Editing a minibinder against beta-phosphoglucomutase

Our target is beta-phosphoglucomutase from Planctomycetia.

Target sequence: MPPTAVLFDFDGVIADTENYHVAAWQRTLIRMGWELADEAAAPSAEMDDRAFAAELFAARGLDEADVEGWVRKKQDLTVQMIRLHPRIYLGVAELFRALSGRARLAVVSTTWRENVEAFLDAAGLADAVELIVAKEDEAAPKPAPDAYLLALERLGAAPADAIAVEHSPEGLAAASAAGLPRLAVGHRRERGDWIGEARFVPSFEDLAEVLEQLGFSERKPS

Starting binder sequence: MSEEEAQEILNNLKAVKEDLKRGDEKKLKENFVTVGYKAPMYMKNEPQYFEVLRLLDKAEDAYNEGNYDKFLEILDEIEEEVKKAV

Nothing here is measured in a lab: the structures are predicted, and each effect is judged from a computed assessment of the interface.

Design 1. We begin with E30Q, in the binder's second helix, and it ranks worse than the parent, our name for the best design so far. In the parent, E30 rests against L84 of the target. With glutamine there, the complex cannot be modelled with confidence, so we have no new contacts to read. Glutamine keeps nearly the same shape but drops the negative charge, which suggests that the charge matters. We keep E30.

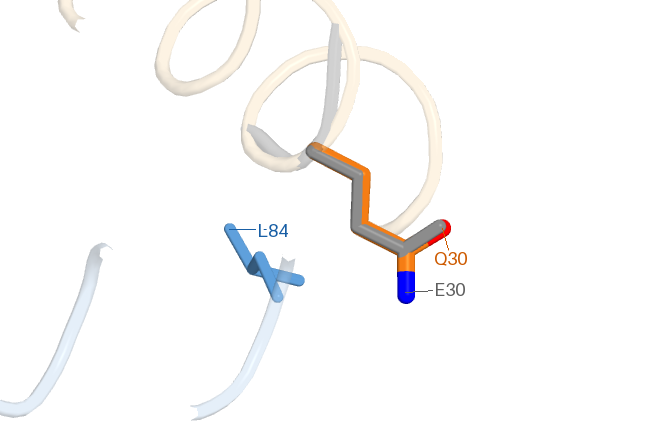
E30Q laid onto the parent's pose near target L84, with the old side chain in gray, the new one in orange and target residues in blue. Dashes in these pictures mark polar contacts in a single prediction; the text counts only contacts that most of the models share.

Design 2. At the same position, E30R is predicted to impair binding. The parent's glutamate lies on target L84, whereas the arginine variant has no dependable placement. Arginine offers a longer chain that could reach a leucine, but it reverses the charge. As with glutamine, losing the acid may be the cost, and the edit is dropped.

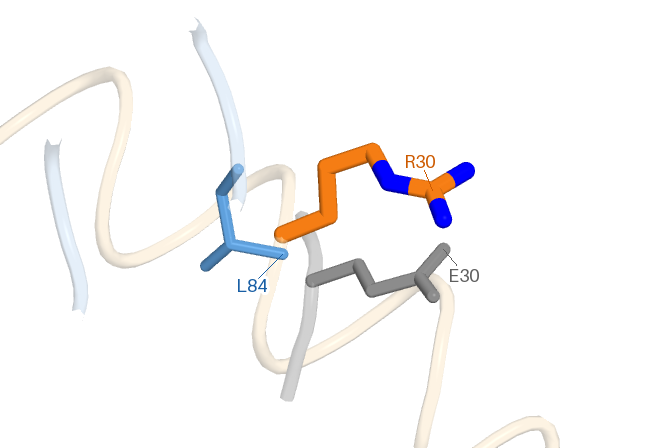
E30R, shown with target L84.

Design 3. Now take E60R, in the binder's third helix: a large predicted loss. In the parent, E60 forms salt bridges with target R27 and R31, and after the edit the pose is uncertain. We have put a positive side chain opposite positive ones, so attraction probably turns into repulsion. The glutamate stays.

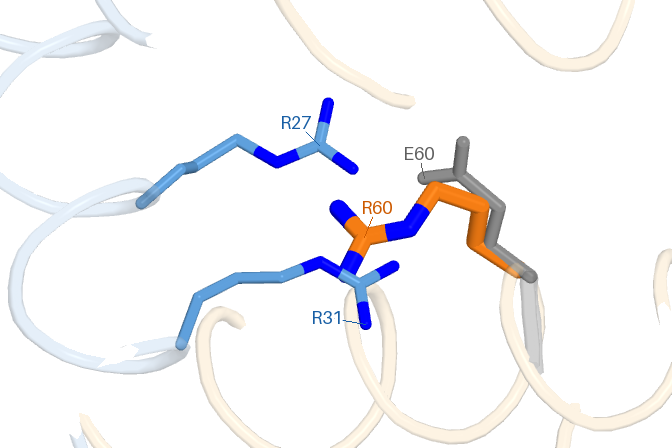
E60R laid onto the parent's pose, with target R27 and R31.

Design 4. Back in the second helix, E30Y is expected to hurt. You might think an aromatic ring would suit target L84 better than glutamate does, yet the variant yields no trustworthy complex. Amide, base and ring all lack the negative charge, although a contact with leucine does not explain why that should count. We retain the parent.

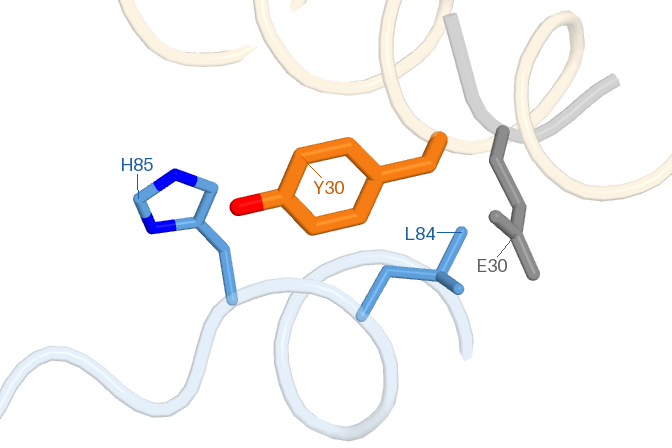
E30Y, shown with target L84 and H85.

Design 5. With N64D, in the binder's third helix, predicted binding is improved. Neither the asparagine nor the aspartate makes a consistent contact with the target, so contacts do not account for the gain. One possibility is a longer-range attraction, since binder D57, E60 and D61 on this helix already face target R27 and R31. We carry D64 forward in the new parent.

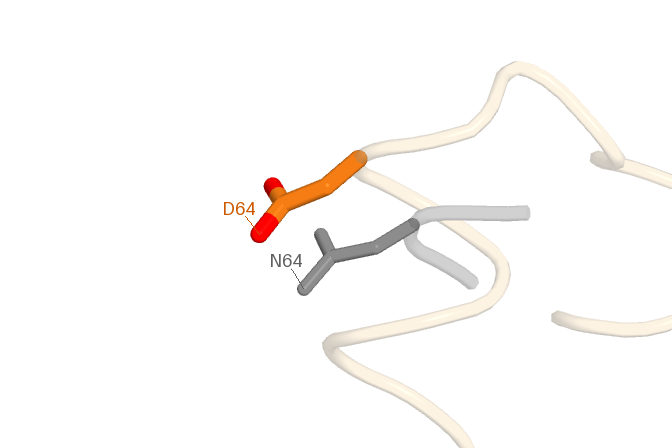
N64D, with no target residue near enough to be drawn.

Design 6. Next comes G36H, in the binder's second helix, and it ranks far worse. The parent's glycine only grazes target R27 and M81, and the histidine variant cannot be placed reliably. A light contact can look like spare room. But glycine has no side chain, and its role here may be to let the helix lie close to the target, leaving no space for a ring. We keep G36.

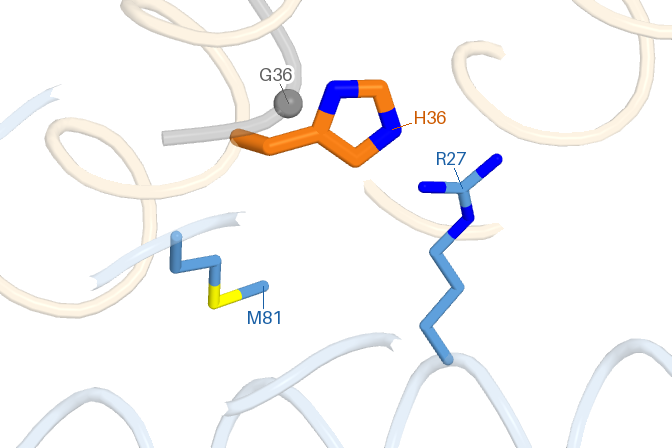
G36H, shown with target R27 and M81.

Design 7. One residue along, Y37D is predicted to impair binding severely. The binder's tyrosine sits against target Y20 and H85, ring against rings. With aspartate, the prediction settles on no convincing arrangement. The likely reason is that a short, charged side chain cannot replace that broad surface, and is costly to shield from water. Y37 remains.

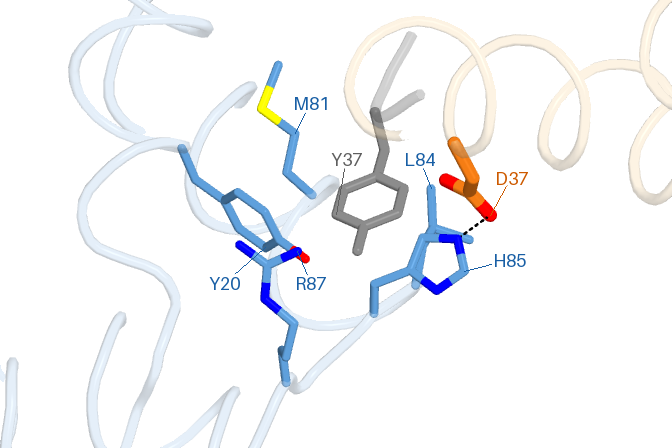
Y37D, shown with target Y20, M81, L84, H85 and R87.

Design 8. The edit I74V, in the binder's fourth helix, brings a predicted gain. This position has no lasting contact with the target before or after, so the contacts offer no explanation. Valine is one carbon smaller than isoleucine and might adjust how the binder's own helices fit together, but that is a guess. V74 joins D64 in the parent.

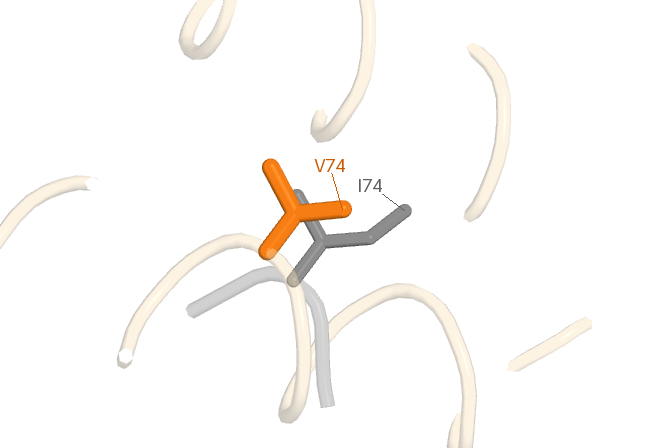
I74V, with no target residue within drawing range.

Design 9. We turn to L56D, in the third helix, where predicted binding is sharply reduced. The binder's leucine just brushes target R27, and the aspartate variant has no reliable pose. An acid near an arginine sounds attractive, but a salt bridge needs the right reach and angle. Leucine may instead cover the nonpolar stem of that arginine, or support the binder's helix, which aspartate does poorly. We leave L56 in place.

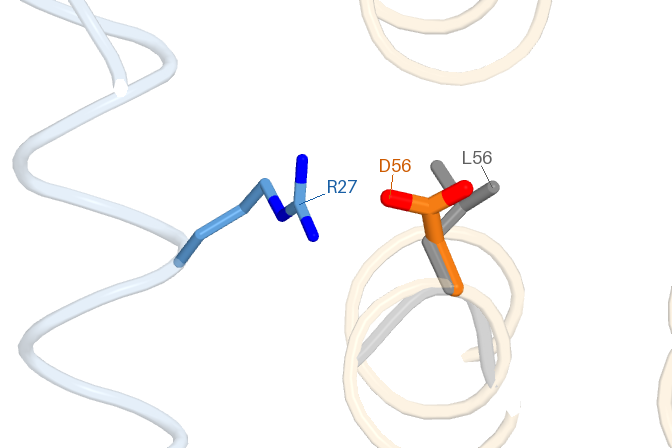
L56D laid onto the parent's pose, beside target R27.

Design 10. What about M41W, in the binder's second helix? It is expected to hurt a great deal. Methionine makes only glancing contact with target R87, and with tryptophan the binding arrangement becomes doubtful. Tryptophan can stack on arginine, but here its rigid bulk may not fit where a flexible methionine does. The edit is set aside.

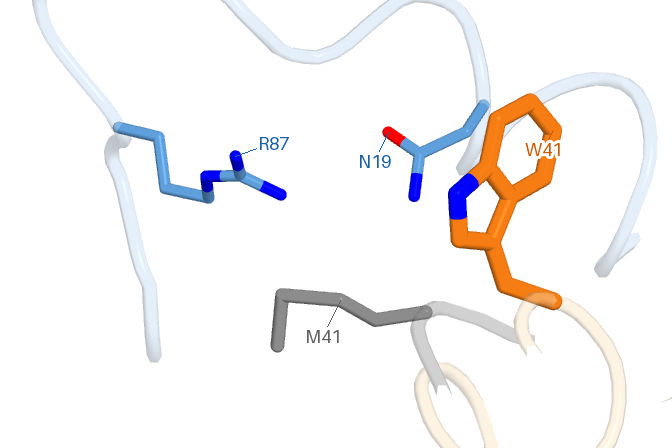
M41W, shown with target N19 and R87.

Design 11. Next door we try P40Y, and it ranks far better. The binder's proline lies against target A23; tyrosine keeps that contact and extends to N19 and Q26. Elsewhere, binder V33 picks up target L77, Y37 picks up M81, and L56 settles against R27. In exchange, binder R54 leaves target I30, and D57 loses its packing and salt bridge with R27. The ring plausibly covers a stretch of target helix that proline cannot reach, and removing proline may also relax the binder's own helix. This one edit cannot separate those effects. Y40 goes into the parent, alongside D64 and V74.

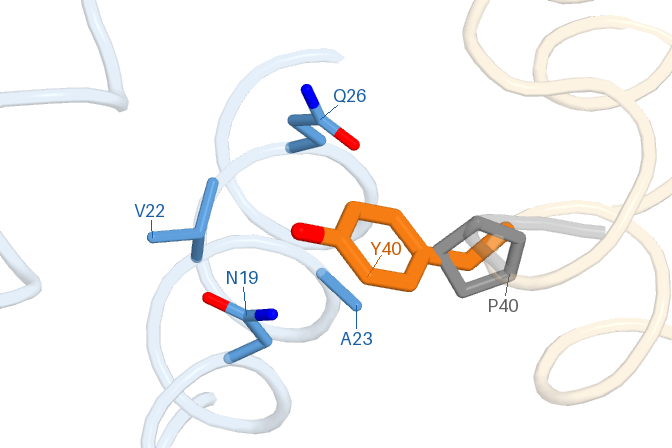
P40Y, shown with target N19, V22, A23 and Q26.

Design 12. For T34K, also in the second helix, we see a large predicted loss. The binder's threonine both hydrogen-bonds to target H85 and nestles against it, while the lysine variant gives no credible pose. Lysine can donate hydrogen bonds too, but its charged tip lies much farther from the backbone. We infer that a short polar group suits this close approach, and we keep T34.

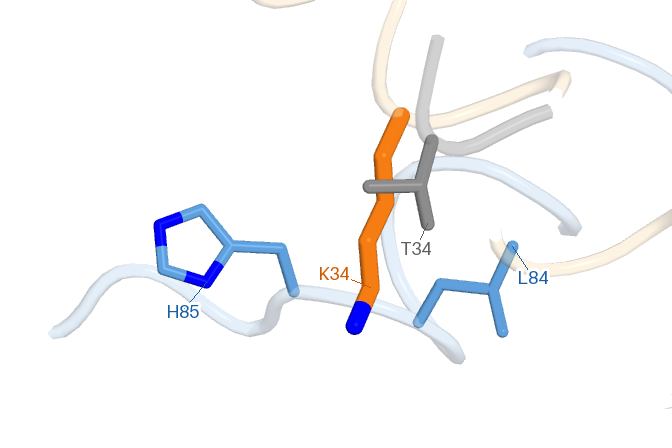
T34K, shown with target L84 and H85.

Design 13. On this parent, E30L ranks far worse. Glutamate still rests on target L84, and although leucine seems a natural partner for leucine, the variant's placement is unresolved. Every replacement tried here, whether polar, basic, aromatic or aliphatic, removes the acid and loses ground. That points to a role for glutamate beyond its visible contact, perhaps in overall electrostatics or within the binder. E30 stays.

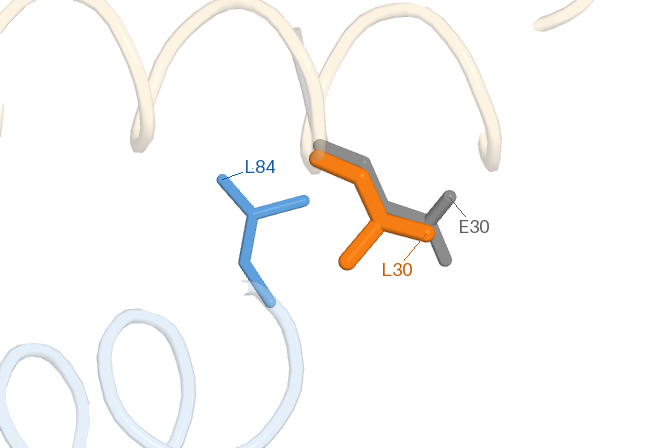
E30L, shown with target L84.

Design 14. In the binder's third helix, L53F is predicted to impair binding greatly. Leucine sits against target I30, and phenylalanine reaches both I30 and R27. But look across the interface: binder V33 loses target L77 and M81, and Y37 also loses M81. The larger ring seems to gain local contact by shifting the second helix away from its partners. We stay with leucine.

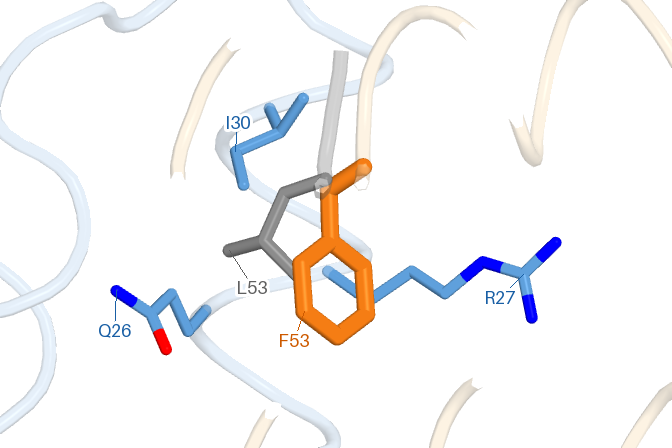
L53F, shown with target Q26, R27 and I30.

Design 15. With L53G, predicted binding is heavily reduced. Where leucine presses on target I30, glycine scarcely meets I30 or R27. Binder Y37 again loses target M81, and L56 loses R27. Glycine probably leaves a gap and loosens the helix. Since both a larger and a smaller residue disturb contacts elsewhere, leucine appears to be the size that seats both helices properly, and we keep it.

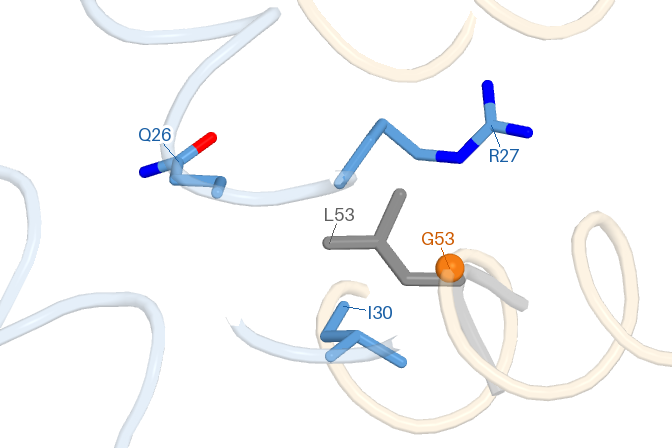
L53G, shown with target Q26, R27 and I30.

The best design overall is design 11, which carries N64D, I74V and P40Y. It ranks far better than the starting binder, and its interface is predicted with confidence.

Final binder sequence: MSEEEAQEILNNLKAVKEDLKRGDEKKLKENFVTVGYKAYMYMKNEPQYFEVLRLLDKAEDAYDEGNYDKFLEVLDEIEEEVKKAV

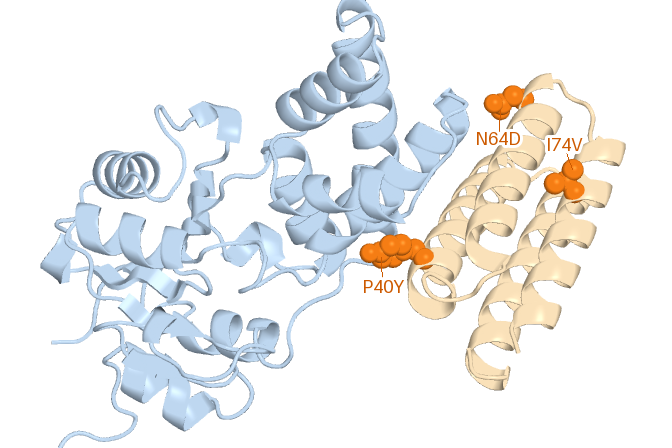
The whole final complex, with the target in pale blue, the binder in pale orange and the side chains that differ from the start as orange spheres.

So what does this target want? Along the binder's second helix, the predictions favor aromatic surface: Y40 across target N19, A23 and Q26, and Y37 against Y20, M81 and H85, with a hydrogen bond to Y20. Around these they favor a short polar T34 bonded to target H85, an acidic E30 by L84, a flexible M41 by R87, and glycine at 36. Binder V33 meets target L77, Q80, M81 and L84, though no edit tests it.

Along the third helix, the predictions favor leucines at 53 and 56, against target I30 and R27, followed by acids facing the arginines. Binder E60 bridges target R27 and R31, while D57 and D61, both untested, pair with R31. Also untested are binder Y49, hydrogen-bonded to target Q26, and F50, against L36 and D38. Away from direct contact, D64 and V74 are favored for reasons that remain unclear.

The predictions argue against a positive charge at binder position 60, replacing the acid at 30, aspartate at 37 or 56, and a long lysine at 34. They also disfavor added bulk at 36, 41 or 53, and emptying 53. Of the places where a larger side chain is tried, only position 40 is predicted to reward it.